# Substitutions in a nanobody directed at an NADH dehydrogenase assembly factor

A phenylalanine on a helix marks the site examined here, with small side chains beside it and charged residues on either flank. The target is NADH dehydrogenase [ubiquinone] 1 alpha subcomplex assembly factor 3 from Pseudomonadota, and the binder is a nanobody. All structures and binding outcomes below are computed predictions, not measurements.

Target sequence: MHIQQDETTATYQIKRYEPGKIWINEACYEQSVIIRPHQLIVPWEPNQFADLTTRHFESLYDNKPDILLLGTGEISAIPSDDLLQELWQKGIGIEFMDSRRACFTYTVLAAEERNVAACIIIQ

Starting nanobody: EVQLVESGGGLVQAGDSLRLSCTASGRTVNTSLVAWFRQAPGKEREFVSVINQNFDYTDYADSVRGRFSISADSAKNTVYLQMNSLKPEDTAVYYCAVRPPGSPFNLMLDASYAHWGQGTQVTVSS

Predicted starting complex, target first:
């Protein structure tokens, strides 16, 4: 249902997600990404949730999003207390969910022109 | 403001099917995200299903997953909730709603939605 669809100003739009693949604009990527409305980082090093450390988020420290989504792969997972605490000490609040839901949530928030970033594991 | 109207409710037997409709009219709201919620007598309103038409995504509460199916017909400004294998526990008033900008991040929370319709009653007898 579209009552009236606003045009987005985002440079990077997630178009589709499948296990192992993410479509951003006209391109298909088989690697993990960090996406913001006007910034795309590919590849993002981790390709599975177990490999995540605080250093994987360092690119966000200089320009923190208001909302950070972590797509944890095909299965929703909870980051370690150490990772959560360090990110919170850096002023970064993080939401975790499986990667399909992260793509979905990112798309909604980006269309609302929120200051959102998504770190999405593609495996 | 957009106005949402639910229809298609009724009295059915356990195991039956019903299809609910949510039709939008009125002024524009910036949303492709439409959700169904329900409220049983004496209970709080609970999430049922959500569809995002701009990103091929649907999701469901665990209690209805596999039995209910949400779909959209953008040409008719209508979202449907197909309810199969109905149980007495599905008895409720069903509401549709849309998400306004700036709402809470939890997309399954009723506080994240607005422009609620007046609801349509579904009653499932045993």
């Amino acid at each position: 249902m579209h009552i009236q669809q606003d045009e987005t100003t985002a440079t990077y739009q997630i178009k589709r997600y499948e296990p192992g693949k993410i479509w951003i604009n006209e391109a298909c990527y088989e690697q993990s990404v960090i996406i913001r409305p006007h910034q795309l980082i590919v590849p993002w090093e981790p390709n599975q949730f177990a490999d995540l450390t605080t250093r994987h988020f360092e690119s966000l420290y200089d320009n923190k999003p208001d909302i950070l989504l972590l797509g944890t792969g095909e299965i929703s997972a909870i980051p370690s207390d150490d990772l959560l605490q360090e990110l919170w000490q850096k002023g970064i609040g993080i939401e975790f969910m499986d990667s399909r839901r992260a793509c979905f949530t990112y798309t909604v928030l980006a269309a609302e022109e929120r200051n959102v970033a998504a770190c999405i594991i593609i495996q | 403001e957009v106005q949402l109207v639910e229809s298609g409710g009724g009295l059915v037997q356990a195991g039956d099917s019903l299809r609910l409709s949510c039709t939008a009219s009125g002024r524009t709201v910036n949303t492709s995200l439409v959700a169904w919620f329900r409220q049983a007598p004496g209970k709080e309103r609970e999430f049922v299903s959500v569809i995002n038409q701009n990103f091929d995504y649907t999701d469901y509460a665990d209690s209805v997953r596999g039995r209910f199916s949400i779909s959209a017909d953008s040409a008719k400004n209508t979202v449907y909730l197909q309810m199969n294998s109905l149980k007495p526990e599905d008895t409720a008033v069903y509401y549709c709603a849309v998400r306004p900008p700036g709402s809470p991040f939890n997309l399954m929370l009723d506080a994240s939605y607005a422009h609620w319709g007046q609801g349509t009653q579904v009653t499932v007898s045993s």

Numbering is sequential along each chain, not by an antibody scheme. At the start, binder L33 in CDR1, V50, N52 and Y57 in CDR2, and L107 in CDR3 surround the phenylalanine, target F104. Binder D59 and R99 form salt bridges with target R101 and E112, respectively. Each mutant is made from, and compared with, the best design so far, called the reference.

1. With N to S at position 52 and M to L at position 108, predicted affinity increases greatly. Binder S52 keeps the contact with target F104, and binder L108 in CDR3 keeps the one with target R101. The pose shifts, bringing binder F55 against target I3 and V108 and binder Y57 against target M1, while binder V50 leaves target F104. The smaller serine may let CDR2 settle more closely, although neither substitution is tested alone. This mutant becomes the reference.

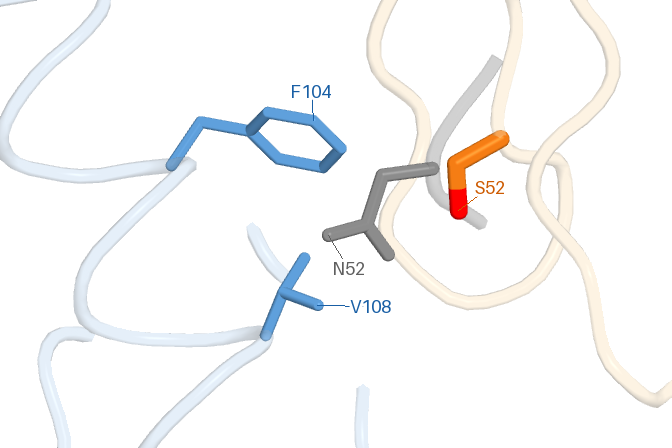
N to S at binder position 52, with the old side chain in gray, the new one in orange, and target F104 and V108 in blue. Each close-up shows one of several predicted models, with close polar atoms joined by dashes; the text goes by what most predictions agree on, which may be fewer bonds.

2. S to Y at position 52 with F to L at position 55 is predicted to be strongly deleterious. In a shifted pose, binder Y52 hydrogen-bonds to target D6 and reaches beyond F104 to T107, V108 and A111. However, binder F55 lies against target I3, Q5, F104, T107 and V108, whereas leucine only grazes I14, K15 and T107. The bulky tyrosine may displace the loop without compensating for the missing ring. The reference stands.

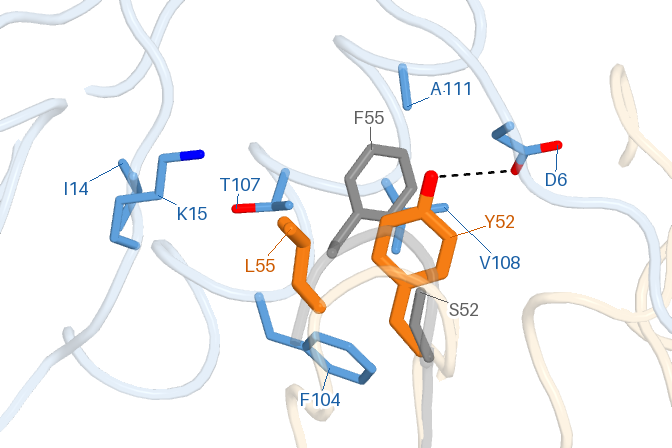
F to L at position 55 and S to Y at position 52, with the old binder laid onto the new pose, beside target D6, I14, K15, F104, T107, V108 and A111.

3. The pairing of N to K at position 54 and F to Y at position 55 is computed to be favorable. Binder residue 54 only skims the target's N-terminal loop in either form. Binder Y55 keeps an aromatic ring on target I3, F104, T107 and V108, while binder L33 loses target V108. These contacts do not explain the gain. Both substitutions are carried forward.

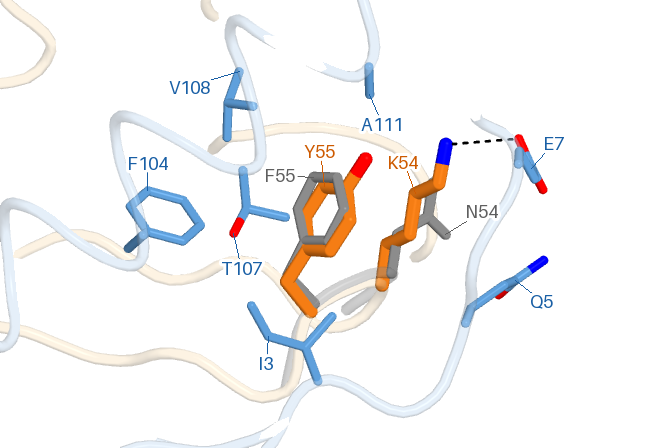
F to Y at position 55 and N to K at position 54, with target I3, Q5, E7, F104, T107, V108 and A111.

4. D to A at position 110 is predicted to be neutral. Neither side chain at this CDR3 position makes a lasting contact with the target, which probably explains why removing the charge matters little. The reference keeps its aspartate.

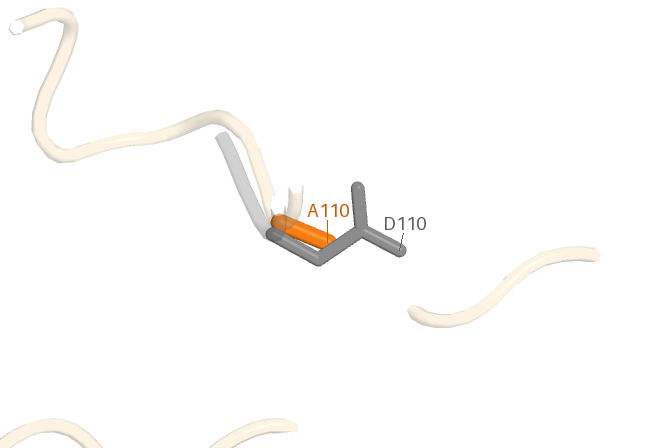
D to A at position 110, with no target residue near enough to be drawn.

5. Predicted affinity decreases sharply with S to R at position 52 and N to G at position 106. Binder R52 still meets target F104, and the glycine gives up a faint CDR3 contact with target E95. Arginine may crowd the space beside target F104, or glycine may loosen CDR3, but the contacts show no clear cause. Neither substitution is kept.

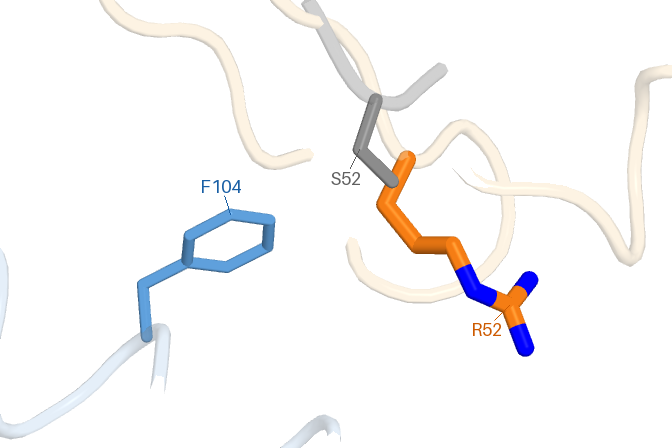
S to R at position 52, next to target F104.

6. Together, T to S at position 28, L to V at position 33 and P to E at position 100 are predicted to be beneficial. Binder residue 28 has no stable contact before or after, and the shorter V33 still reaches target F104. Binder E100 now brushes target E112, and binder P101 comes to rest against that residue. Removing a proline may let CDR3 adjust, but no single substitution can be credited. All three enter the reference.

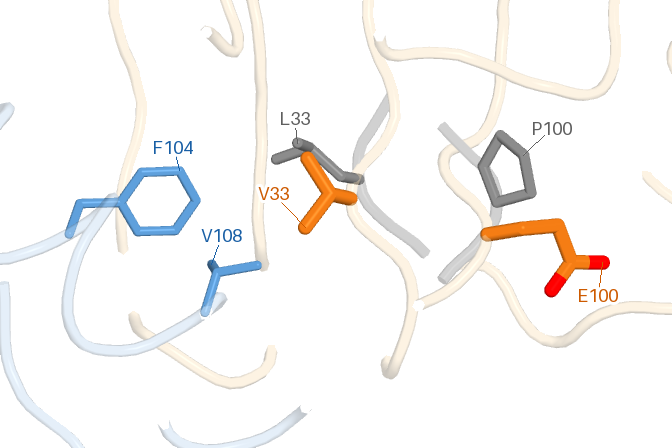
L to V at position 33 and P to E at position 100, with target F104 and V108.

7. L to M at position 107 increases predicted affinity. The leucine contacts target F104 and T105, whereas the methionine contacts F104 and V108. Nearby, binder F105 gains target M97 and T105. A flexible, unbranched side chain plausibly fits the helix surface better and leaves room for the neighboring ring. This mutant is the new reference.

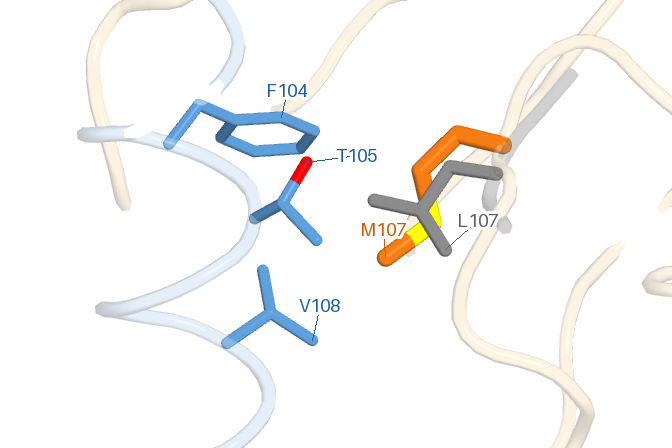
L to M at position 107, with target F104, T105 and V108.

8. The mutant carrying D to H at position 56 and R to D at position 99 is computed to be highly unfavorable. Binder residue 56 trades its contact with target H2 for a hydrogen bond to target Q4. At binder position 99, the salt bridge to target E112 gives way to two negative charges close together. Repulsion is a likely contributor, though the histidine may share the cost. The reference is unchanged.

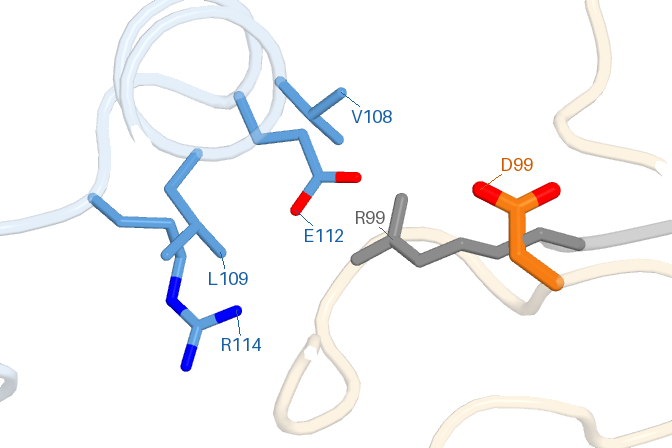
R to D at position 99, with target V108, L109, E112 and R114.

9. S to P at position 52 plus G to M at position 102 brings a large decrease in predicted affinity. Binder M102 keeps the backbone hydrogen bond to target E112 and adds contact with R114, and binder P52 stays on target F104. Yet the pose shifts: binder Y55 loses target F104 and V108, and binder V33 moves from the first of these to the second. Proline may distort CDR2, or methionine may be too bulky in place of glycine. Both are discarded.

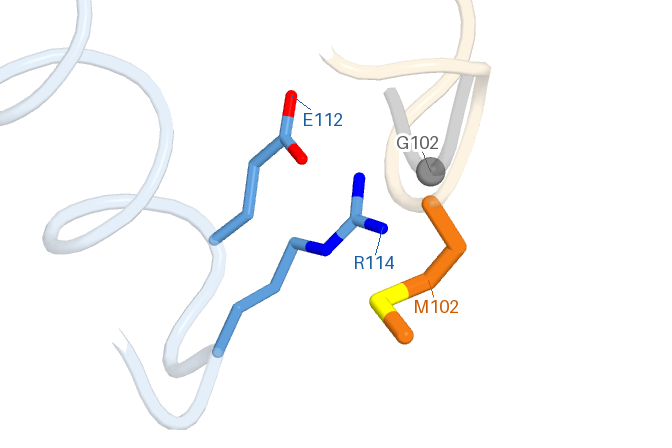
G to M at position 102, with target E112 and R114.

10. V to T at position 33 with Y to F at position 57 is predicted to be deleterious. The more polar threonine keeps only marginal contact with target F104. Binder F57, lacking the hydroxyl, retains target R100, R101 and F104 but loses M1, and binder F105 loses target M97. Either substitution could account for the decline, and the reference stands.

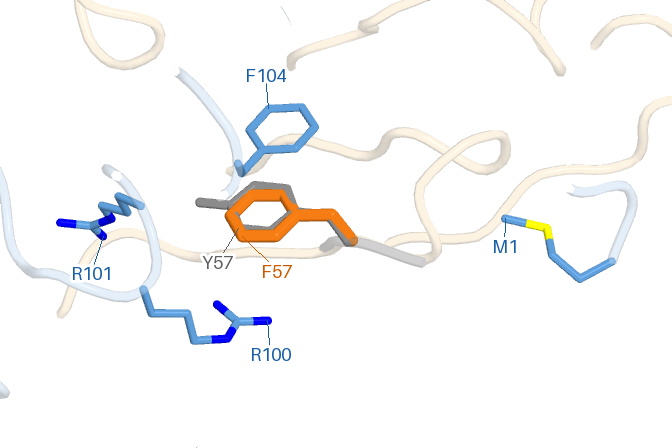
Y to F at position 57, with target M1, R100, R101 and F104.

11. K to R at position 54 leaves predicted affinity about the same. The lysine only grazes target Q4 and the arginine has no persistent partner, consistent with a peripheral position tolerating a swap that preserves charge. Lysine stays in the reference.

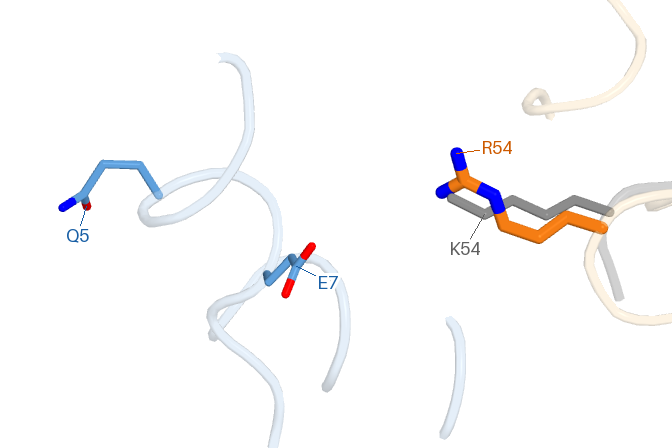
K to R at position 54, with target Q5 and E7.

12. R to H at position 99 is computed to be neutral. A hydrogen bond replaces the salt bridge to target E112, and the binder no longer holds this arginine near the positive target R114. Binder F105 gains target F104 but loses E95 and M97. These gains and losses may roughly cancel. The substitution is not adopted.

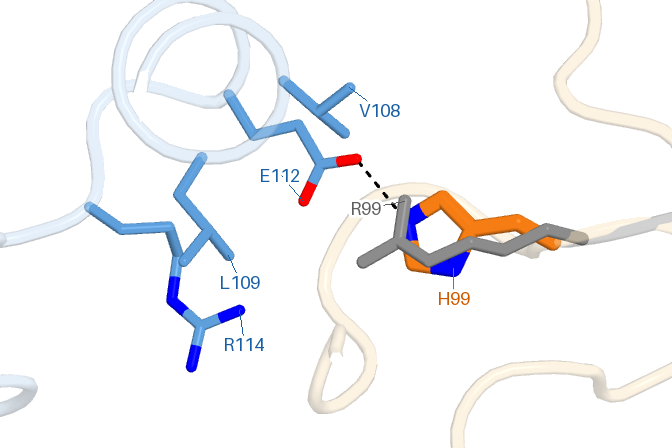
R to H at position 99, with target V108, L109, E112 and R114.

13. With Y to L at position 55, D to Q at position 59 and S to G at position 103, predicted affinity decreases. Binder L55 keeps target I3, F104 and T107 but misses V108, and the uncharged binder Q59 forfeits salt bridges to target R100 and R101. Binder G103 preserves the backbone hydrogen bond to target R114. The first two substitutions seem the likelier causes, though none is isolated. The reference is retained.

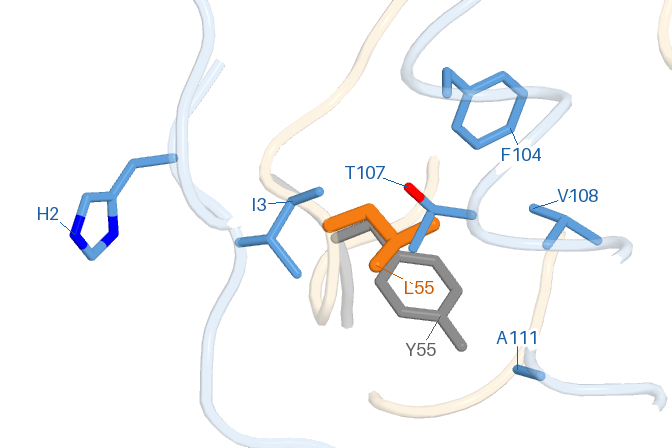
Y to L at position 55, with target H2, I3, F104, T107, V108 and A111.

14. R to Y at position 99 is predicted to be neutral. The tyrosine gives up the salt bridge but hydrogen-bonds to target E112 and lies against both it and V108. As with histidine, this suggests that a hydrogen-bonding partner for the glutamate is enough. The reference keeps arginine.

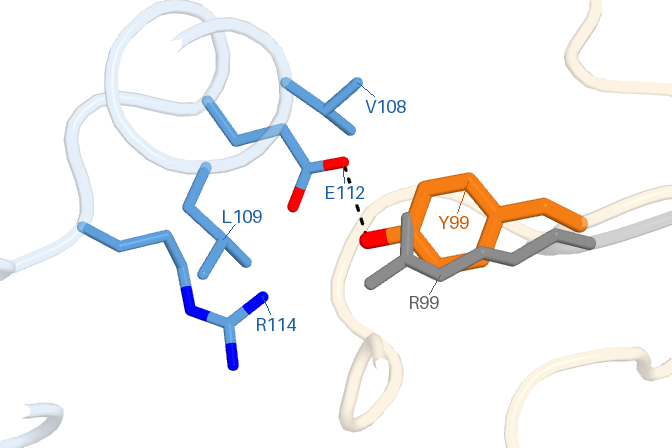
R to Y at position 99, with target V108, L109, E112 and R114.

15. D to I at position 56 is computed to be unfavorable. The aspartate rests against target H2, which the isoleucine scarcely reaches. Other contacts rearrange: binder Y60 gains a backbone hydrogen bond to target R101, but binder V33, Y57 and F105 lose target F104, R101 and E95, respectively. A small acidic residue may suit the target's polar N-terminus better than a branched hydrophobic one. The substitution is dropped.

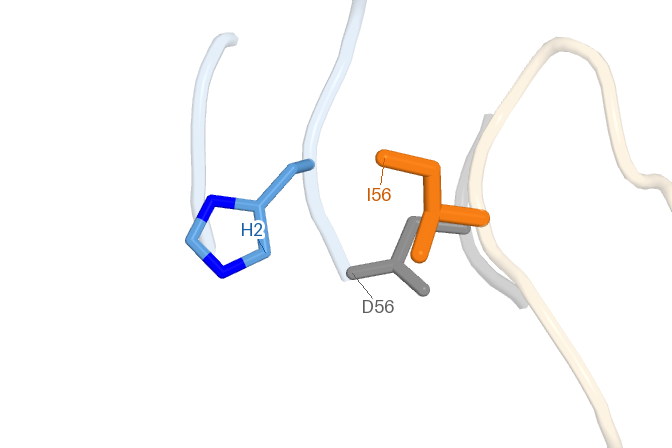
D to I at position 56, next to target H2.

The best design overall is mutant 7, which accumulates the substitutions of mutants 1, 3, 6 and 7. Its predicted affinity is far above that of the starting nanobody, and its interface is modelled with confidence.

Final nanobody: EVQLVESGGGLVQAGDSLRLSCTASGRSVNTSVVAWFRQAPGKEREFVSVISQKYDYTDYADSVRGRFSISADSAKNTVYLQMNSLKPEDTAVYYCAVREPGSPFNMLLDASYAHWGQGTQVTVSS

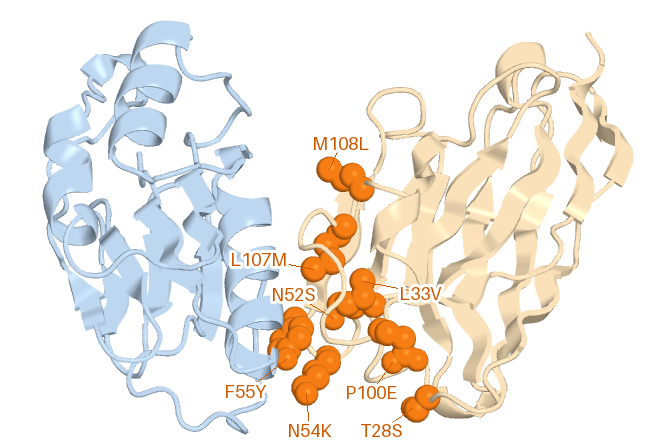
The whole final complex, with the target in pale blue, the binder in pale orange and side chains that differ from the start as orange spheres.

The predictions favor a binder that encloses target F104 and V108 with aromatic and hydrophobic side chains: tyrosines at positions 55 and 57, valine at 33 and methionine at 107, with a small serine at 52 and binder F105 covering target M97 and T105. On the flanks, they favor aspartate at 56 beside target H2, aspartate at 59 facing target R100 and R101, and arginine, histidine or tyrosine at 99 to engage target E112. The binder backbone at 102 and 103 adds hydrogen bonds to target E112 and R114.

The predictions disfavor isoleucine at binder position 56. On the weaker evidence of combined substitutions, they also argue against bulky residues or proline at 52, leucine at 55, loss of the charge at 59 and an acidic residue at 99.